The starting design was a 71-residue minibinder directed at a tyrosine specific protein phosphatases domain-containing protein from Herbaspirillum.

Target sequence: MPAQLHQVLDAIFRFAAAGSQRQVIAVPRAVAQQLPLVENLAVVSITAPEKEQAALAPFEHVLRLSFADIDFLSNDMSQRSKAKLKDAFTAEQAREVITFINKLPATIATIVVHCEGGYSRSCAIAKALHHIYGYEVRREDLKEMNPSVLAVMLKVAMEKQKAP

Starting design: NNLKEALAAFLGLLEAYKQGKLRASIFVDDDEFERLIEEYAESDDEEIRSLAKRILKIYRYYRRRRRRRRR

Folding the sequences together gives this model.
């Protein structure tokens, strides 16, 4: 189940009160658009190429990405998905995510990642951030995700850790 | 910054490929990435070495199969 607004707000405020390290939460576009302006929050906003950007509060730290939910590693890729391969997640976009996260101030406790449904692209990014940086992640956000997005994130993260 | 976790997660994806769940083309045709993992396989950290060596075994197996098929 994608996170509902009240669950996200509870997580943000409870986490801050507990003095916990850091968390990442995958949410649907509709939930992301309802988030109030909160100081300790950063947003990774994923929009399909054919859709307008999500209408977000004026958060200080926002990364906007445009890519389609294509699992180009799937053995069962449909003809519709094959036609959209040009819009798939790229290594350059993964570098953008990593650069964005690396530059976040220590005061950012929560990263919200959204896509349209909150199931696939956002969960893959959330899971990648969990593995790469140790952000706490909801168990629900680990179940359904785009494995191609996760793979690219992990590969690029390992490449950047060796850069001079 | 958690190289061990990234290596372990990447190995998990490769193992899913080995079981026929994923296509491996993006993972197994990257000489630069293979060289990076070879460097990790020489790490002073035993866990990093072990994970990297397991990744290399899978990576090289599929690279050899793809090269033979193309030739």
């Amino acid at each position: 189940m994608p996170a509902q607004l009240h669950q996200v707000l509870d997580a943000i405020f409870r986490f801050a009160a507990a003095g916990s390290q850091r968390q990442v939460i995958a949410v649907p576009r509709a939930v992301a658009q309802q988030l109030p302006l909160v100081e300790n929050l950063a947003v990774v906003s994923i929009t399909a190429p054919e859709k307008e950007q999500a209408a977000l509060a004026p958060f200080e730290h926002v990364l906007r990405l445009s890519f389609a939910d294509i699992d180009f590693l799937s053995n069962d890729m449909s003809q519709r998905s094959k036609a959209k391969l040009k819009d798939a997640f790229t290594a350059e976009q993964a570098r953008e995510v990593i650069t964005f996260i690396n530059k976040l101030p220590a005061t950012i406790a929560t990263i919200v990642v959204h896509c349209e449904g909150g199931y696939s692209r956002s969960c893959a990014i959330a899971k990648a951030l969990h593995h790469i940086y140790g952000y706490e992640v909801r168990r629900e956000d680990l179940k359904e995700m785009n494995p191609s997005v996760l793979a690219v994130m992990l590969k690029v993260a390992m490449e950047k850790q060796k850069a001079p | 910054n958690n190289l061990k976790e990234a290596l372990a997660a990447f190995l998990g994806l490769l193992e899913a490929y080995k079981q026929g769940k994923l296509r491996a083309s993006i993972f197994v045709d990257d000489d630069e990435f293979e060289r990076l993992i070879e460097e990790y396989a020489e790490s002073d950290d035993e866990e990093i070495r072990s994970l990297a060596k397991r990744i290399l075994k899978i990576y090289r197996y599929y690279r050899r199969r793809r090269r033979r098929r193309r030739r």

The binder's first helix lay against a helical surface of the target that included His131, Leu150, Ala151, Leu154 and Met158. The following loop reached the target loop from Phe72 to Asn75, and the second helix met target Lys155, Met158, Glu159 and Lys162. All structures and outcomes described here were computed, with no binding measurements behind them. Each trial was compared with the baseline, meaning the best design up to that point.

## Trial 1: Phe10→Gln

Binder Phe10, in the first helix, rested against target Leu154, Lys155 and Met158. The Phe10→Gln change was predicted to hurt binding, and Phe10 was kept. The variant could not be placed reliably on the target. A polar amide was probably a poor substitute for an aromatic ring on this largely nonpolar patch.

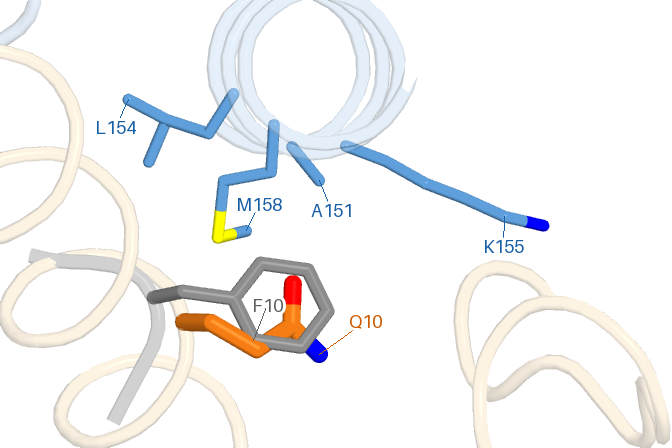
Phe10→Gln overlaid on the earlier pose, with the old side chain gray, the new one orange, and target Ala151, Leu154, Lys155 and Met158 blue. These views use one predicted model apiece and draw its polar contacts as dashes; the discussion ignores those that don't recur across predictions.

## Trial 2: Glu39→Asn

Binder Glu39, in the second helix, lay against target Lys162 and formed a salt bridge with it. Relative to the baseline, Glu39→Asn lowered predicted affinity and was discarded. No dependable binding geometry emerged, but the shorter, uncharged asparagine presumably gave up the charge pairing.

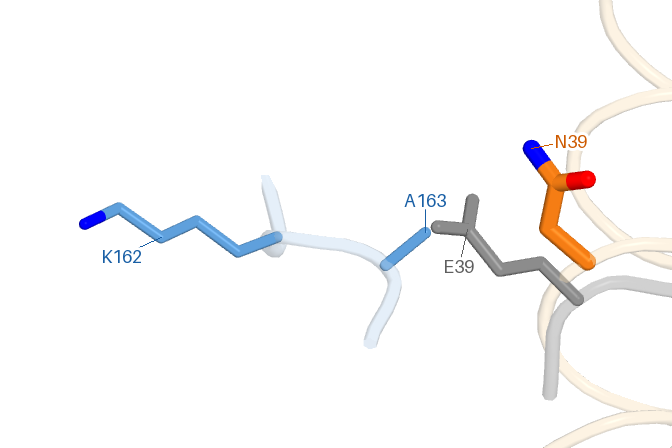
Glu39→Asn beside target Lys162 and Ala163.

## Trial 3: Glu5→Asp

Binder Glu5, in the first helix, leaned on target His131. Glu5→Asp was modelled as beneficial for binding and entered the baseline. Asp5 only grazed His131. Elsewhere, binder Leu13 and Tyr17 gained contact with target Pro147, Tyr17 hydrogen-bonded to target Asp71, and binder Ala9 lost contact with target Leu154. The benefit may therefore have come from a resettling of the helix.

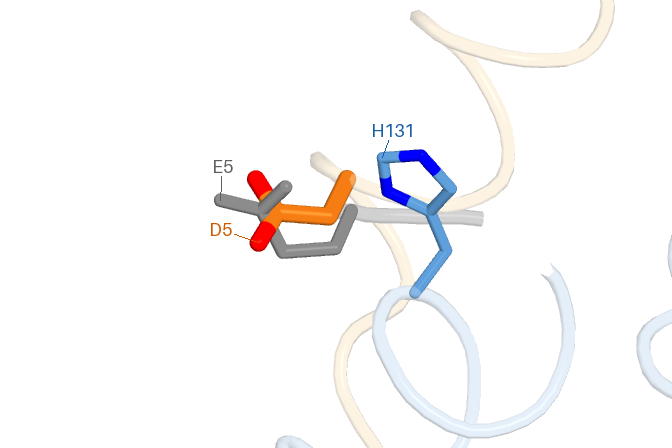
Glu5→Asp beside target His131.

## Trial 4: Leu13→Met

Binder Leu13, in the first helix, sat against target Pro147, Leu150 and Ala151. For predicted binding, Leu13→Met was harmful, so leucine stayed. The variant's placement was uncertain. Both residues are hydrophobic, which suggested that branched leucine fitted this site better than flexible methionine.

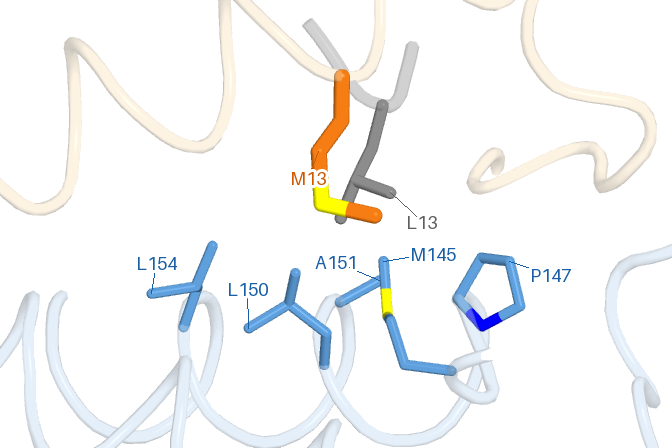
Leu13→Met among target Met145, Pro147, Leu150, Ala151 and Leu154.

## Trial 5: Leu3→Glu

Binder Leu3, at the start of the first helix, made only glancing contact with target Met158 and Gln161. Our model estimated that Leu3→Glu greatly diminished binding, and it was dropped. No reliable complex was obtained. The sparse original contacts did not explain so large an effect, although leucine may have supported the binder's own packing.

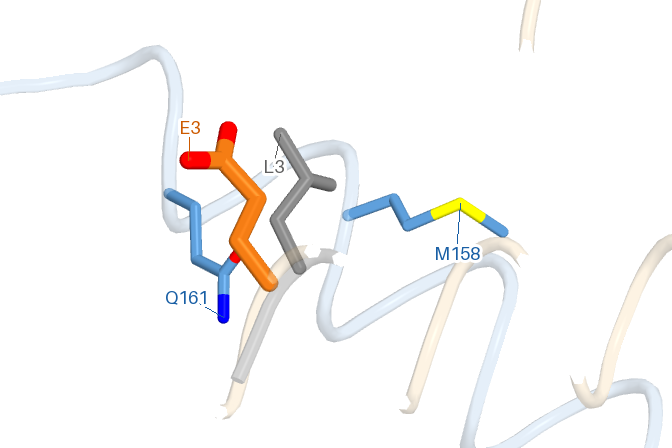
Leu3→Glu near target Met158 and Gln161.

## Trial 6: Leu3→His

The same binder leucine, at the fringe of target Met158 and Gln161, was next replaced with histidine. The computed annotation for Leu3→His was affinity-reducing, and the baseline stood. His3 brushed only Gln161. Together with the glutamate result, this suggested a preference for a nonpolar side chain here.

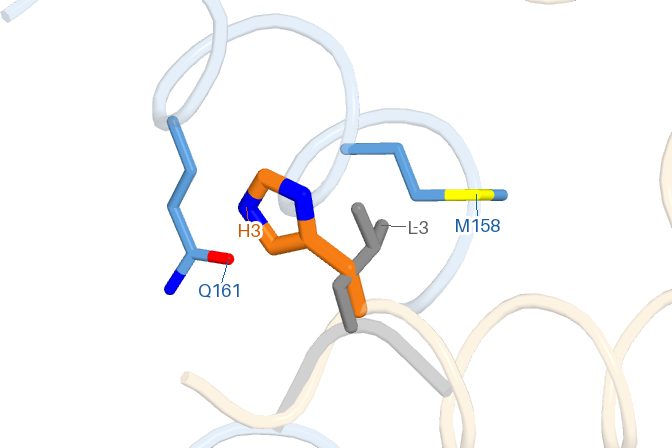
Leu3→His near target Met158 and Gln161.

## Trial 7: Asn1→Met

Asn1, at the binder's amino terminus, scarcely reached target Gln161. The Asn1→Met change was predicted to help binding and was carried forward. Met1 nestled against target Ile132, Tyr133 and Gln161, plausibly because its long nonpolar side chain could cover surface that asparagine could not. Binder Asp5, Ala9 and Leu22 gained packing against target His131, Leu154 and Pro147, respectively. Binder Tyr17 lost its contacts with target Asp71 and Pro147, and binder Arg23 its packing against target Asn75.

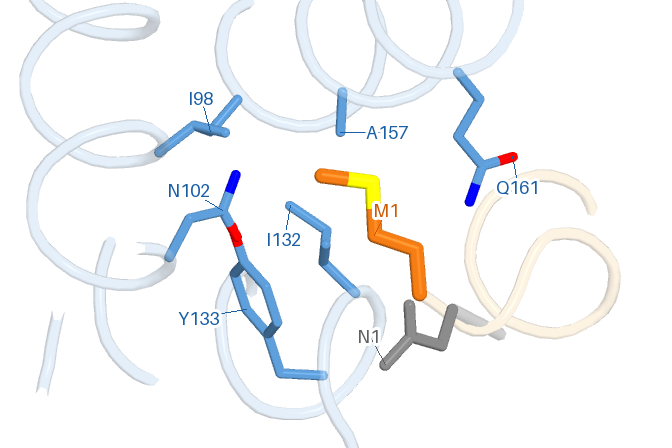
Asn1→Met with target residues including Ile132, Tyr133, Ala157 and Gln161.

## Trial 8: Met1→Ser

Serine replaced the new binder Met1, which had covered target Ile132, Tyr133 and Gln161. Against the baseline, Met1→Ser lowered predicted affinity, and methionine was retained. Ser1 made no persistent contact, and the backbone hydrogen bond between binder Asn2 and target Ile132 disappeared. New contacts from binder Gly20 to target Asn75 and binder Phe33 to target Glu159 apparently did not offset the lost hydrophobic anchor.

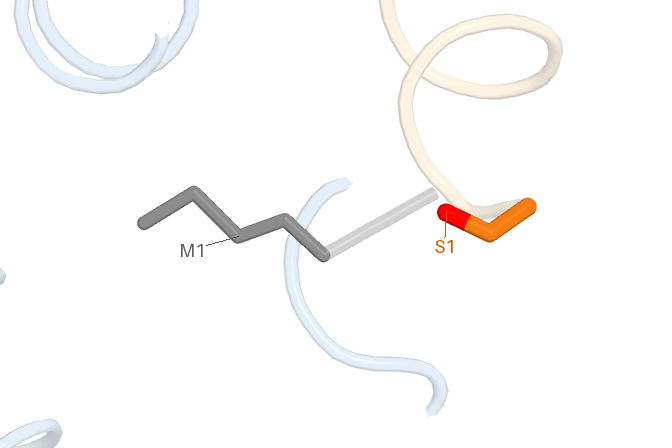
Met1→Ser, with the old binder overlaid on the new pose and no target residue close enough to be drawn.

## Trial 9: Tyr40→Asp

Binder Tyr40, in the second helix, hydrogen-bonded to the backbone of target Met158. Tyr40→Asp was modelled as strongly detrimental to binding and was rejected. Asp40 formed a salt bridge with target Lys162, but the binder shifted, its Glu39 lost the bridge to that lysine, and its Leu36 left target Met158. The added charge may have competed for Lys162 and drawn the helix out of position.

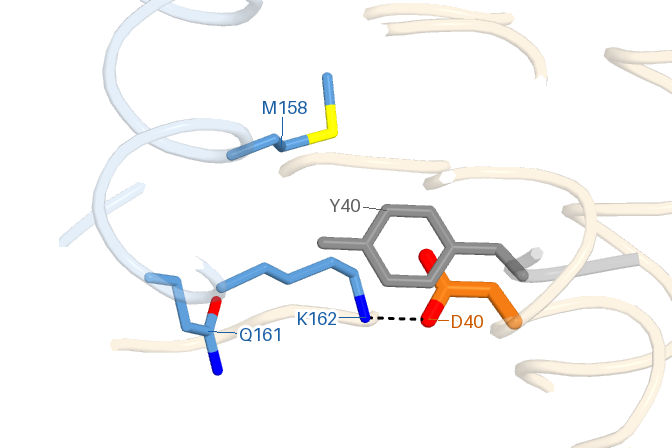
Tyr40→Asp beside target Met158, Gln161 and Lys162.

## Trial 10: Leu7→Lys

Binder Leu7, in the first helix, pressed against target Met158. For predicted binding, Leu7→Lys was very harmful, and the baseline was unchanged. The variant had no well-defined position on the target. Burying a charge beside methionine, where leucine had offered a nonpolar surface, was a likely cause.

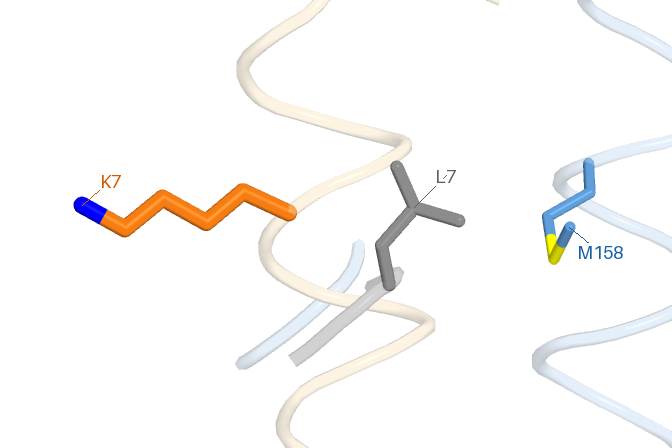
Leu7→Lys beside target Met158.

## Trial 11: Ala6→Thr

Binder Ala6, in the first helix, lightly contacted target His131, Leu154 and Met158. Our model estimated that Ala6→Thr boosted binding, and the replacement was adopted. Thr6 fitted against Leu154 and Met158, while binder Ile26 gained contact with target Ala151. The larger side chain probably filled space that alanine had left open.

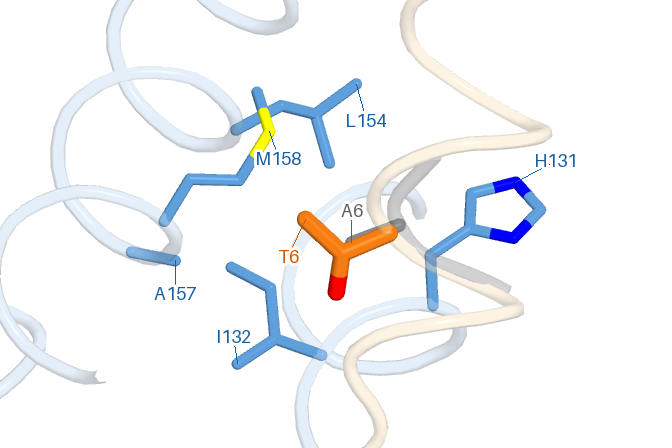
Ala6→Thr among target His131, Ile132, Leu154, Ala157 and Met158.

## Trial 12: Tyr17→Met and Leu22→Tyr

Two binder residues were replaced together. Tyr17, in the first helix, had no stable target contact, and Leu22, in the following loop, rested on target Pro147. The computed annotation for Tyr17→Met with Leu22→Tyr was affinity-enhancing, and both joined the baseline. Met17 reached target Leu73, Tyr22 stayed on Pro147, and binder Ile26 lost contact with target Ala151. Either the new nonpolar contact or an aromatic ring against proline could have helped, but their contributions were not separated.

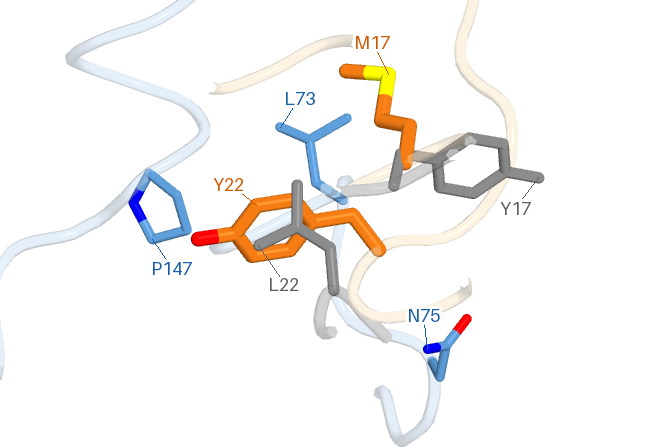
Tyr17→Met and Leu22→Tyr near target Leu73, Asn75 and Pro147, with the old binder overlaid on the new pose.

## Trial 13: Tyr22→Pro

Binder Tyr22 now lay against target Pro147. The Tyr22→Pro change was predicted to hurt binding and was not kept. Pro22 had no lasting contact with the target. Proline probably lacked the necessary reach and may also have constrained the loop.

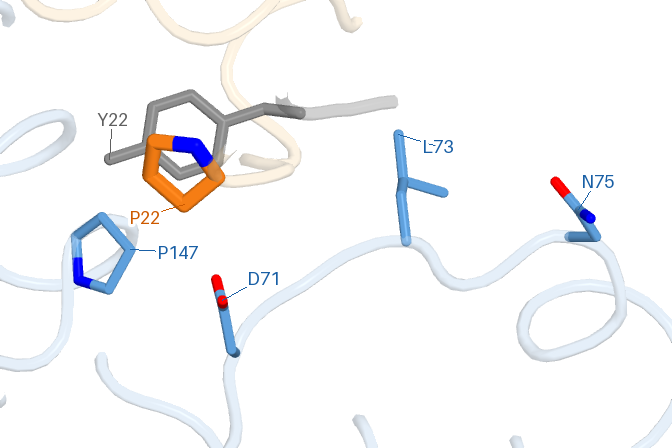
Tyr22→Pro near target Asp71, Leu73, Asn75 and Pro147.

## Trial 14: Ile26→Glu

Ile26, in the same binder loop, had no consistent target contact by this stage. Relative to the baseline, Ile26→Glu raised predicted affinity and was retained. Glu26 did not engage the target either, so contacts did not explain the gain. A charged residue may simply have suited a solvent-facing position better.

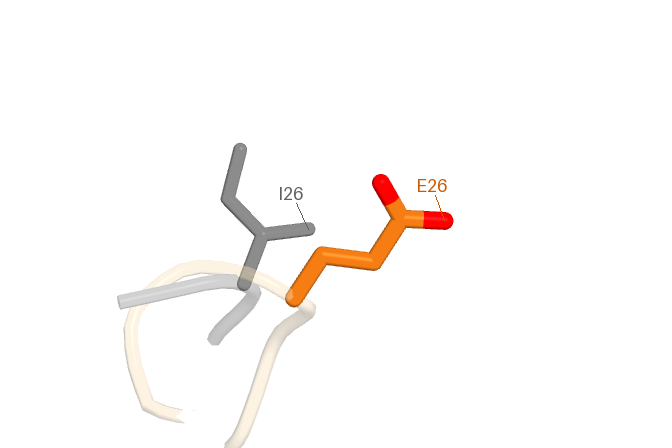
Ile26→Glu, with no target residue close enough to be drawn.

## Trial 15: Tyr59→Pro

Binder Tyr59, in the third helix, only skimmed target Lys155. Tyr59→Pro was modelled as strongly detrimental to binding and was discarded. Pro59 held no contact with the target. Binder Tyr22 and Phe27 gained packing against target Ser74 and Leu73, respectively, whereas binder Arg23 lost its packing against both, and binder Ala9 left target Leu154. Proline cannot donate a backbone hydrogen bond and may have disrupted a helix supporting the interface.

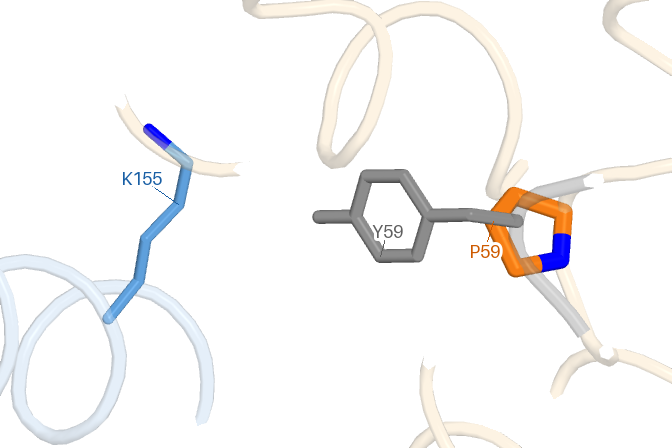
Tyr59→Pro near target Lys155.

## Trial 16: Tyr40→Asn

In this baseline, binder Tyr40 made only marginal contact with target Met158, Gln161 and Lys162. For predicted binding, Tyr40→Asn was essentially inconsequential, and tyrosine remained. Asn40 just reached target Ala163. The ring thus seemed dispensable, pointing to charge as the problem with aspartate, although the two trials had different baselines.

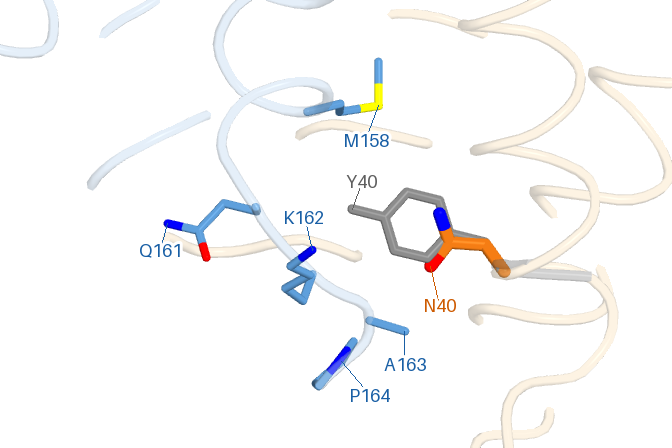
Tyr40→Asn near target Met158, Gln161, Lys162, Ala163 and Pro164.

## Final design and target preferences

The best design combined Asn1→Met, Glu5→Asp, Ala6→Thr, Tyr17→Met, Leu22→Tyr and Ile26→Glu. Its interface was modelled with confidence, and it was predicted to bind far better than the starting design.

Final design: MNLKDTLAAFLGLLEAMKQGKYRASEFVDDDEFERLIEEYAESDDEEIRSLAKRILKIYRYYRRRRRRRRR

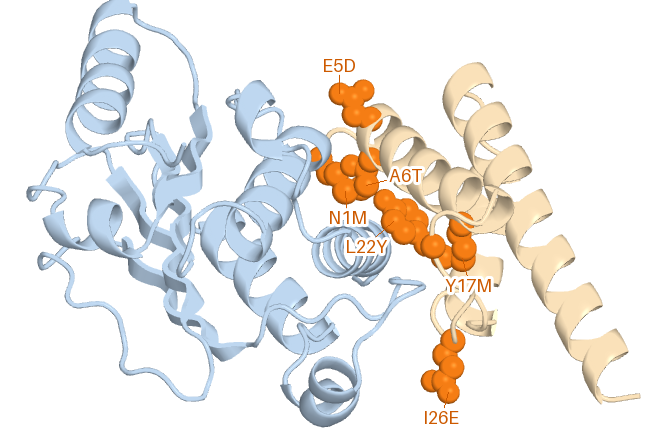
The final complex, with the target pale blue, the binder pale orange, and side chains that differ from the start shown as orange spheres.

The predictions favored a largely nonpolar binder face over target Leu150, Ala151, Leu154 and Met158. On the binder, this meant threonine at position 6, leucines at 7 and 13, and an aromatic ring at 10, with the untested Phe27, Phe33 and Leu36 alongside. In the final model, Thr6 also hydrogen-bonded to the backbone of target His131.

At the edges, the predictions favored a long hydrophobic residue at binder position 1, against target Ile132, and the pairing of binder Met17 and Tyr22 near target Leu73 and Pro147. Binder residues 20, 21 and 23 hydrogen-bonded to the target loop, and binder Asp30 paired with target Lys155, although none of these was varied. Acidic residues were preferred at binder positions 26 and 39, though neither held a steady contact in the final model, and aspartate was preferred to glutamate at 5.

The predictions argued against polar or charged replacements at binder positions 1, 3, 7 and 10, methionine at 13, aspartate at 40, and proline at 22 or 59.